Sequence changes in a minibinder to an HPt domain-containing protein

The target was an HPt domain-containing protein from Desulfovibrionaceae.

Target sequence: MLRDISRRYFADEFELNEPDVEELIQEALTTLAKGIEKLEQCFDQGHEAAELKEIAHALKGNLLNMGLPDQAQKALDVEDELEQDRELARSHFLALKRELENF

Starting binder: PPSPEEIAAAAQEYVERLEELAEEEEDDEEEDERALALALAALDALEQGGPRVRRQARRVRRALGGHFNRPFMIYFIIKLIQILIKNALA

The two are predicted to dock like this:
Amino acid sequence: MLRDISRRYFADEFELNEPDVEELIQEALTTLAKGIEKLEQCFDQGHEAAELKEIAHALKGNLLNMGLPDQAQKALDVEDELEQDRELARSHFLALKRELENF
Amino acid sequence: PPSPEEIAAAAQEYVERLEELAEEEEDDEEEDERALALALAALDALEQGGPRVRRQARRVRRALGGHFNRPFMIYFIIKLIQILIKNALA
Repeated sequence: MLRDISRRYFADEFELNEPDVEELIQEALTTLAKGIEKLEQCFDQGHEAAELKEIAHALKGNLLNMGLPDQAQKALDVEDELEQDRELARSHFLALKRELENF
Repeated sequence: PPSPEEIAAAAQEYVERLEELAEEEEDDEEEDERALALALAALDALEQGGPRVRRQARRVRRALGGHFNRPFMIYFIIKLIQILIKNALA
């Protein structure tokens, strides 16, 4: 589902054949997993909202580059919520994380 | 016009500088601008290639013009440029 959307985006946007798309998908997933892990750890360790926002902003950029604008919007929502309601932001981050685990 | 091998070698030089930058732990605006400049230079070299690689490089350049975030994107961009180098040699 999300993987098929991202595959089609890479193939169409960069005119890549299927093996090249799969190479790029694997690199994108590695990068995404690192960002998700970092954000979760920083939430768990009680890091400042400014640092959490930077990581969420980076996740948004990563998701846009993977052709996943709906998921990127969810990362932006997390970024925006961090100053107003940290627990809500964390809840929405965890929901986004679960959605991306089904990639 | 330059050969595919000359194009690939020129782009690869910039990729190697990007790889060095990716291994540094610094994360500031100056390093992000330098990484972007190296990626654009690699794409400039690839734009000297045949029509397919030139078009691919222009599409990657357009994607970079949106947002570049070095800590999470530099490995993705390196991989993408390496794919284009491979395609230039094909």

All structures, and every gain, loss or retention of binding, were computed rather than measured.

1. The first mutant changed binder Arg59 to Asn, Met73 to Gln and Ile83 to Val. Arg59, in helix 3, had formed a salt bridge with target Glu15 and hydrogen bonds to the backbone of Asp12 and Glu13. In helix 4, Met73 had grazed target Asn65 and Ile83 had rested against Asp20. Predicted affinity decreased sharply. Asn59 only brushed Glu13, and binder Phe72 lost contact with target Thr31 and Ala58. Gln73 hydrogen-bonded to target Asn62 and Val83 met Leu16 and Leu24, but these gains probably could not replace the arginine's network.

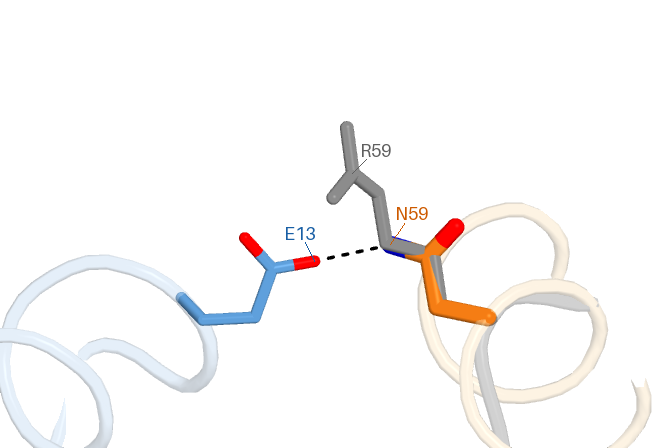
Arg59 to Asn near target Glu13, with the old binder laid onto the new pose, the old side chain gray, the new one orange and target residues blue. Here and below, any dashes link polar atoms that lie close in one sampled model; a bond that most other predictions lack is treated as absent in the text.

2. Binder Leu21, which had no lasting target contact, was changed to Ile, and Asn87, which had skimmed target Leu16 and Asp20, to Leu. Predicted binding was weaker, and the starting design remained the parent. Neither new side chain engaged the target, and so small a contact loss did not clearly explain the result.

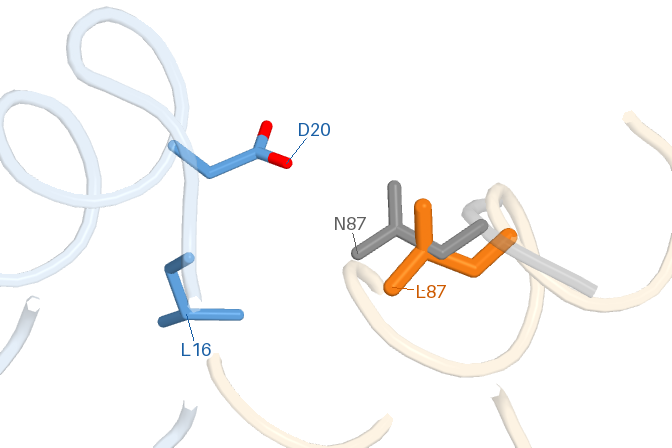
Asn87 to Leu, with target Leu16 and Asp20.

3. This mutant combined binder Arg59 to Glu, Val60 to Thr and Ile83 to Thr. Beside the arginine's polar network, Val60 had lain against target Phe14, while Ile83 had met Asp20. The changes were predicted to destabilize the complex greatly. Glu59 touched Phe14 but placed a negative charge near target Glu13, and Thr60 scarcely reached Phe14; Thr83 stayed against Asp20. Charge repulsion and poorer nonpolar contact were both plausible causes.

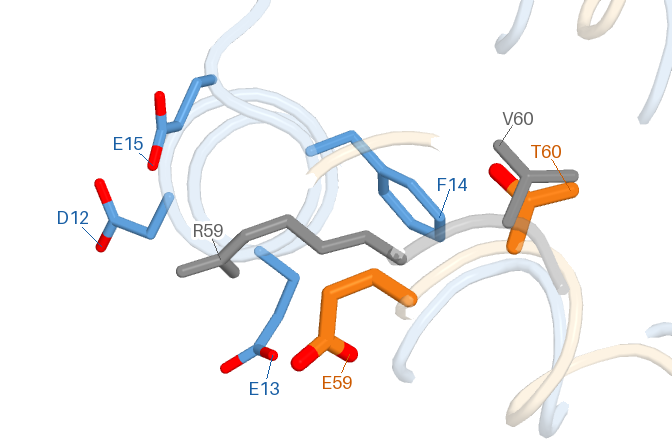
Arg59 to Glu and Val60 to Thr, with target Asp12, Glu13, Phe14 and Glu15.

4. Binder Ala63, in helix 3 against target Phe14, was changed to Leu, and Lys86, in helix 4 and paired with target Asp20, to Arg. Predicted affinity increased, and this mutant became the parent. Leu63 reached Asn65 as well as Phe14, and Arg86 bridged both Asp20 and Glu23, although binder Phe72 left target Thr31. Either added contact may have helped.

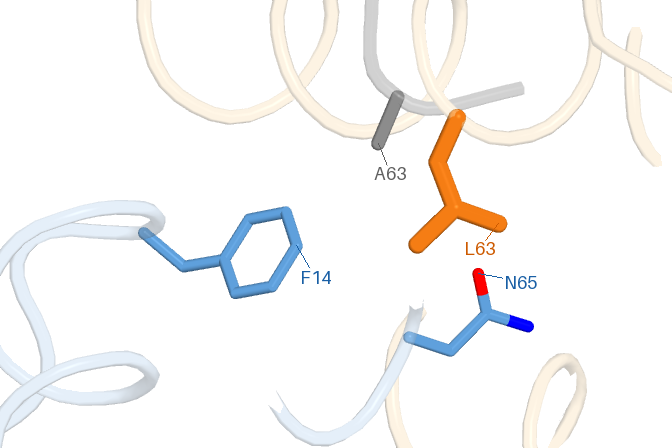
Ala63 to Leu, with target Phe14 and Asn65.

5. Next came binder His67 to Asn and Met73 to Glu. His67, in a loop, had leaned on target His57, and Met73 had lightly touched Asn62 and Asn65. Predicted binding was essentially unchanged, and the parent was kept. Asn67 grazed target Gly61, while Glu73 made only glancing contacts around Asn62. The histidine's contact seemed dispensable.

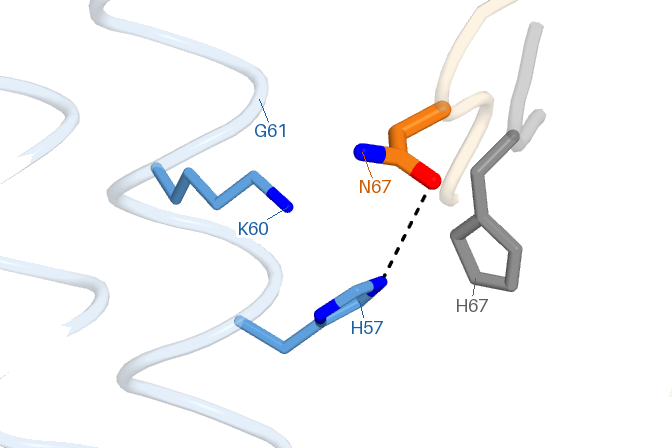
His67 to Asn, with target His57, Lys60 and Gly61.

6. Binder His67 to Asn was then paired with Asn69 to Asp; these loop residues had contacted target His57 and Ala58, respectively. The pair was predicted to leave stability about the same. Asn67 only brushed His57, and Asp69, similar in shape to asparagine, stayed against Ala58. The loop apparently tolerated small polar substitutions.

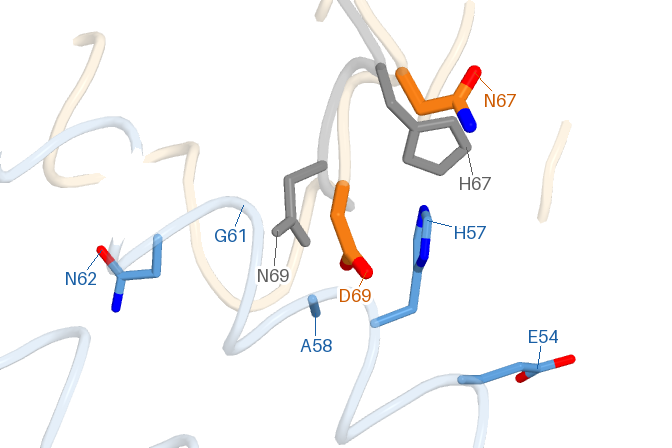
His67 to Asn and Asn69 to Asp, with target Glu54, His57, Ala58, Gly61 and Asn62.

7. Binder Arg55 to Met and Arg59 to Asp replaced two helix 3 residues that had both formed salt bridges with target Glu15. This mutant was expected to be a weaker binder than the parent. Met55 made no lasting contact, and Asp59 kept only a contact with target Phe14. The likely cost was the loss of both bridges and of the hydrogen bonds from Arg59 to the target backbone.

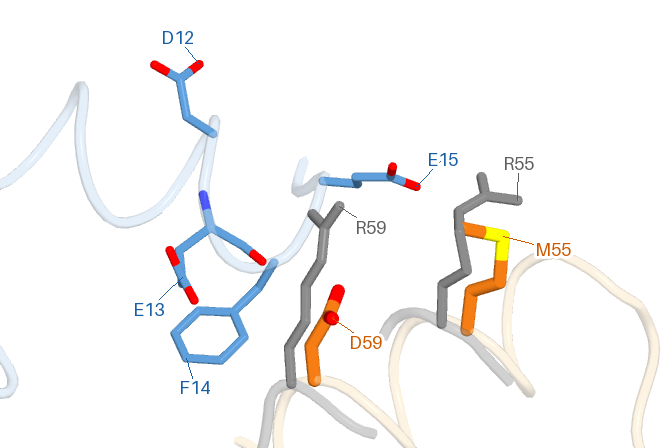
Arg59 to Asp and Arg55 to Met, with target Asp12, Glu13, Phe14 and Glu15.

8. Binder Arg59 was changed to Trp, Ile83 to Leu and Asn87 to Ile. Arg59 had engaged target Asp12 through Glu15, Ile83 had met Asp20, and Asn87 had skimmed Leu16 and Asp20. Predicted binding was much weaker. Trp59 lay against Phe14 without the arginine's polar bonds, and binder Arg62 lost its salt bridge to target Glu13. Leu83 added a contact with target Leu24, while Ile87 grazed Leu16. Aromatic bulk seemed a poor substitute for positive charge beside this acidic stretch.

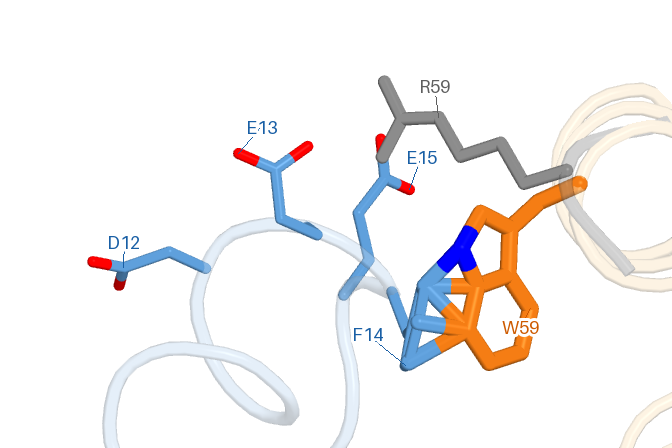
Arg59 to Trp, with target Asp12, Glu13, Phe14 and Glu15.

9. Binder Gln56 to Glu was combined with Asn87 to Leu. Gln56, in helix 3, had hydrogen-bonded to the backbone of target Phe14 and Glu15; Asn87 had made only light contacts. The changes were predicted to weaken binding severely. Glu56 touched Phe14 but lost those bonds and sat near the like charge of Glu15, and binder Arg59 let go of the target Asp12 backbone. A carboxylate cannot donate hydrogen bonds as an amide does, which probably mattered. However, Leu87, again out of contact, had also accompanied the predicted loss in mutant 2.

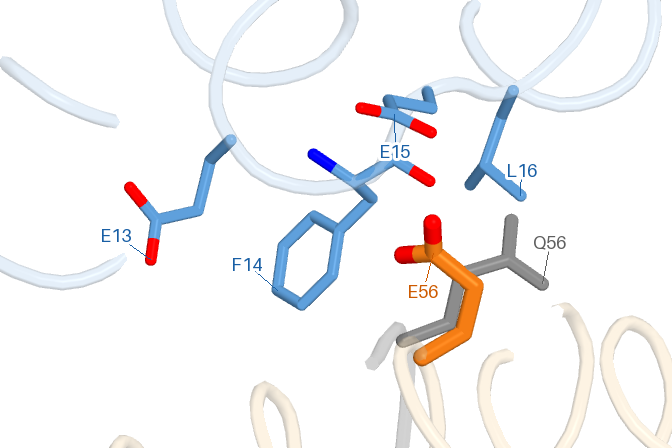
Gln56 to Glu, with target Glu13, Phe14, Glu15 and Leu16.

10. Three changes fell in binder helix 4: Met73 to Val, Phe76 to Trp and Lys79 to Arg. Met73 had grazed target Asn62 and Asn65, Phe76 had nestled among Phe10, Leu24 and Ala28, and Lys79 had bridged to Glu23 while lying along Leu24 and Glu27. Predicted affinity decreased. Val73 met Asn62 and Arg79 bridged to both glutamates, but Arg79 left Leu24, and Trp76 traded Phe10 for Glu27 and Asn65. Poorer nonpolar fit may have outweighed the extra salt bridge.

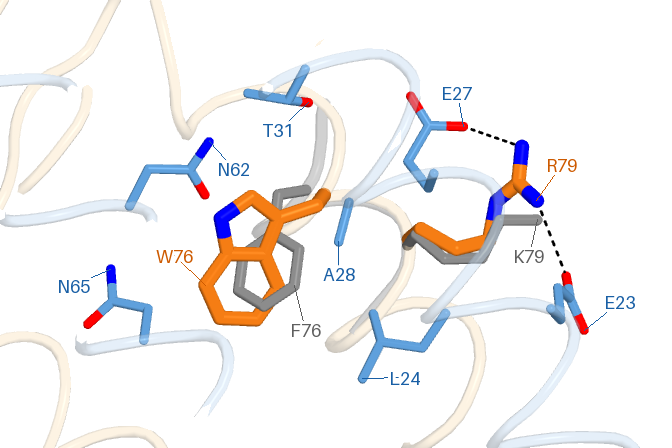
Phe76 to Trp and Lys79 to Arg, with target Glu23, Leu24, Glu27, Ala28, Thr31, Asn62 and Asn65.

11. Binder Met73, lightly touching target Asn62 and Asn65, was changed to Asn, and Tyr75, resting on target Glu27, to Glu. The mutant was expected to bind about as well as the parent, which was retained. Asn73 hydrogen-bonded to Asn62, whereas Glu75 brought a like charge near Glu27. These effects may have cancelled, or both may have been small.

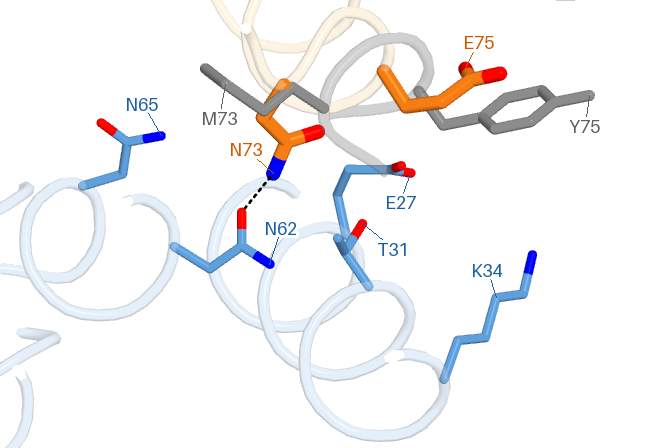
Met73 to Asn and Tyr75 to Glu, with target Glu27, Thr31, Lys34, Asn62 and Asn65.

12. This mutant carried binder Arg55 to Leu, Arg59 to Lys and Arg86 to Lys. The first two arginines had paired with target Glu15, and the third with Asp20 and Glu23. The set was predicted to destabilize the complex. Both lysines preserved their salt bridges, but Leu55 only skimmed Glu15, and Lys59 bonded to the backbone of target Glu13 and no longer to Asp12. The lost bridge at 55, or lysine's more limited hydrogen bonding, could have been responsible.

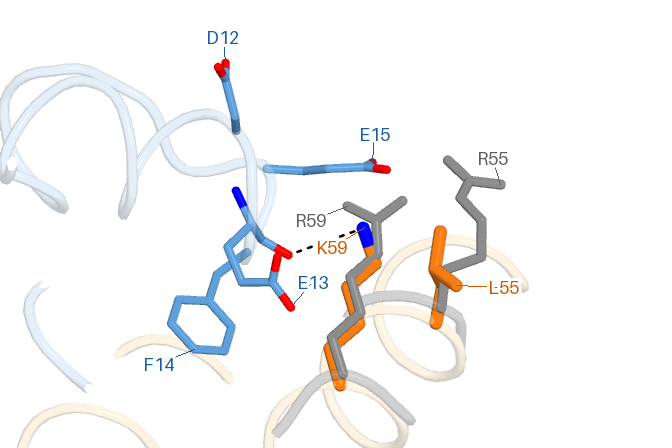
Arg59 to Lys and Arg55 to Leu, with target Asp12, Glu13, Phe14 and Glu15.

13. Binder Glu26 to Asp and Pro51 to Glu, at positions without lasting target contacts, accompanied Leu63 to Ser, where leucine had touched target Phe14 and Asn65. Predicted affinity held about level. Asp26 and Glu51 stayed clear of the target, while Ser63 kept the Phe14 contact and hydrogen-bonded to Asn65. A large hydrophobic side chain thus appeared unnecessary at 63.

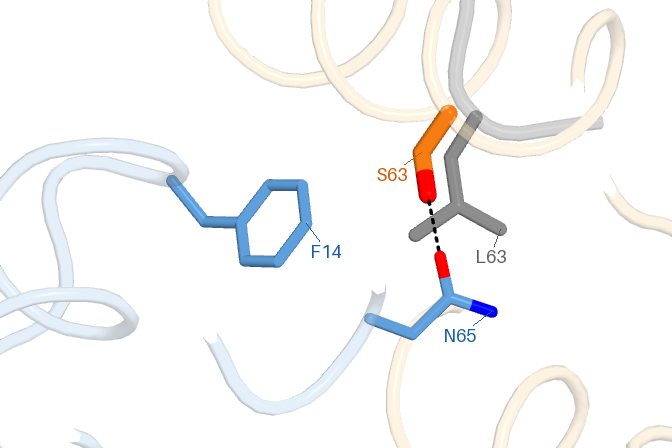
Leu63 to Ser, with target Phe14 and Asn65.

14. Binder Ala39 was changed to Met, Pro71 to Arg and Met73 to Glu. Only Met73 had touched the target, lightly, at Asn62 and Asn65. Together the changes were predicted to strengthen binding, and this mutant became the parent. Glu73 now lay against Asn62 and hydrogen-bonded to its backbone and to Asn65. Arg71 grazed target Glu54, and Met39 made no lasting contact. The new bonds offered a likely explanation, but Glu73 had not formed them in mutant 5, so its effect may have depended on the accompanying changes.

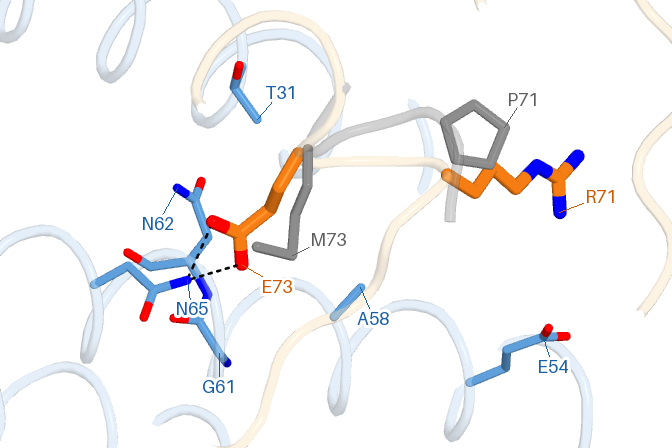
Met73 to Glu and Pro71 to Arg, with target Thr31, Glu54, Ala58, Gly61, Asn62 and Asn65.

15. Binder Leu63 to Met, His67 to Asn and Tyr75 to Arg came next. Leu63 had contacted target Phe14 and Asn65, His67 had loosely bordered the surface from His57 to Asn65, and Tyr75 had rested on Glu27. Predicted binding was neither clearly stronger nor weaker, so the parent stood. Met63 reproduced the leucine's contacts, Asn67 brushed Gly61, and Arg75 scarcely reached Glu27. As in mutant 11, the tyrosine seemed replaceable.

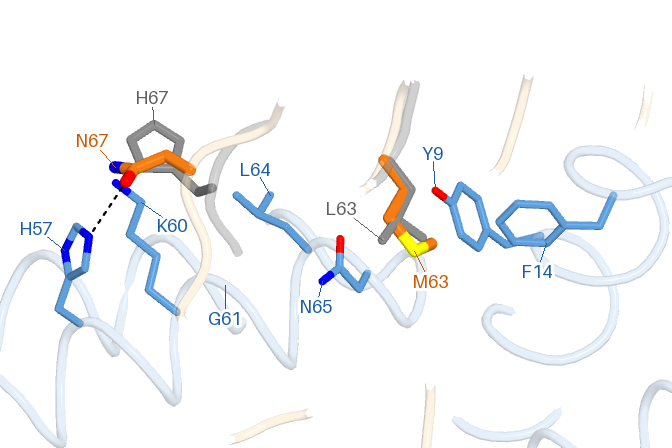
His67 to Asn and Leu63 to Met, with target Tyr9, Phe14, His57, Lys60, Gly61, Leu64 and Asn65.

16. Binder Leu63 to Met was also tried with Phe72 to Glu. Leu63 had met target Phe14 and Asn65, and Phe72, early in helix 4, had covered Ile55 and Ala58. Predicted affinity was little altered. Met63 again kept both partners, while Glu72 retained only Ala58, suggesting that the ring's contact with Ile55 contributed little.

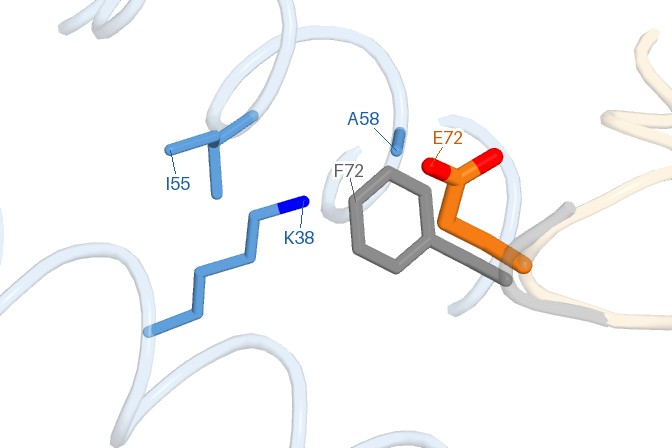
Phe72 to Glu, with target Lys38, Ile55 and Ala58.

17. Binder Arg55 to Gln and Glu73 to Tyr replaced a salt bridge partner of target Glu15 and a hydrogen-bond partner of Asn62 and Asn65. The mutant was expected to be a weaker binder. Gln55 only grazed Glu15, Tyr73 leaned on Asn62 without hydrogen bonds, and binder Asn69 left target Ala58. Polar bonds lost at either site could have accounted for the decline.

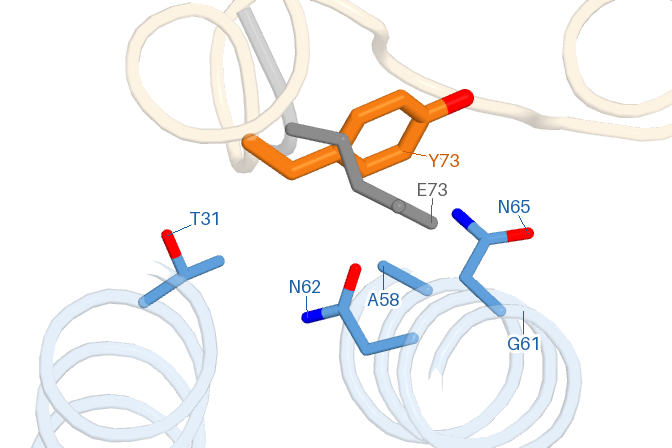
Glu73 to Tyr, with target Thr31, Ala58, Gly61, Asn62 and Asn65.

18. Binder Val60 was changed to Ile, His67 to Phe and Lys79 to Asn. Val60 had touched target Phe14, His67 had made glancing contacts around Gly61, and Lys79 had bridged to Glu23 while lying along Leu24 and Glu27. Predicted affinity fell steeply. Ile60 still met Phe14 and Phe67 settled against Gly61. Asn79 kept Leu24, but exchanged the salt bridge for a hydrogen bond and lost Glu27. Binder Glu73 also lost its bond to target Asn65, Tyr75 left target Glu27, and binder Asp27 came near the like charge of target Glu54. The shorter, neutral residue at 79, or added bulk at 60 and 67, may have unsettled the wider interface.

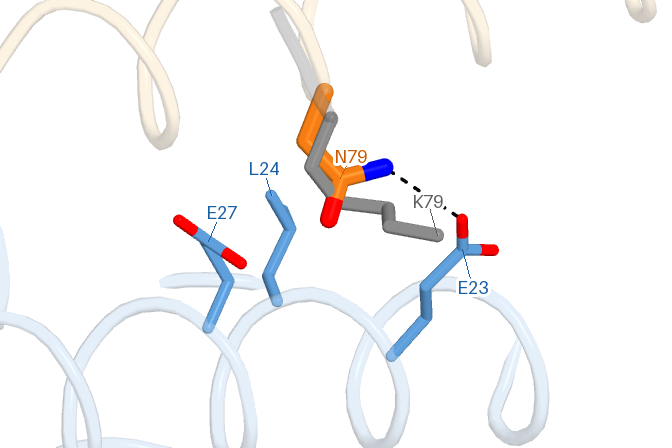
Lys79 to Asn, with target Glu23, Leu24 and Glu27.

The best design overall was mutant 14, with a confidently predicted interface. It differed from the start by Ala39 to Met, Ala63 to Leu, Pro71 to Arg, Met73 to Glu and Lys86 to Arg.

Final binder: PPSPEEIAAAAQEYVERLEELAEEEEDDEEEDERALALMLAALDALEQGGPRVRRQARRVRRLLGGHFNRRFEIYFIIKLIQILIRNALA

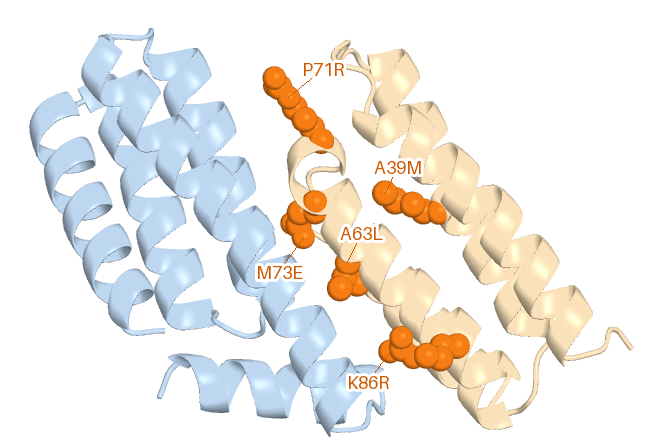
The whole final complex, with the target pale blue, the binder pale orange and side chains that differ from the start as orange spheres.

Although no change was tested alone, the predictions favored positive charges and hydrogen-bond donors facing the target's acidic stretch from Asp12 to Glu15: binder Arg55, Gln56 and Arg59, supported by Arg62. Every mutant replacing one of the first three had weaker predicted binding. A second acidic patch, target Asp20 and Glu23, suited long basic side chains such as binder Lys79 and Arg86. Between these patches, binder Val60, Phe76 and Leu80 supplied nonpolar contact with target Phe10, Phe14, Leu24 and Ala28, and Ile83 adjoined Leu24. Target Asn62 and Asn65 suited a hydrogen-bonding partner such as binder Glu73, in the company of Arg71 and Met39.

Binder positions 63, 69, 72 and 75 tolerated the substitutions tried in the best designs, and 67 accepted Asn. The predictions argued against acidic residues at 56 or 59 and against removing the charge at 55 or 59. More tentatively, they disfavored a larger ring at 76, a short neutral residue at 79 and hydrophobic replacements for Asn87.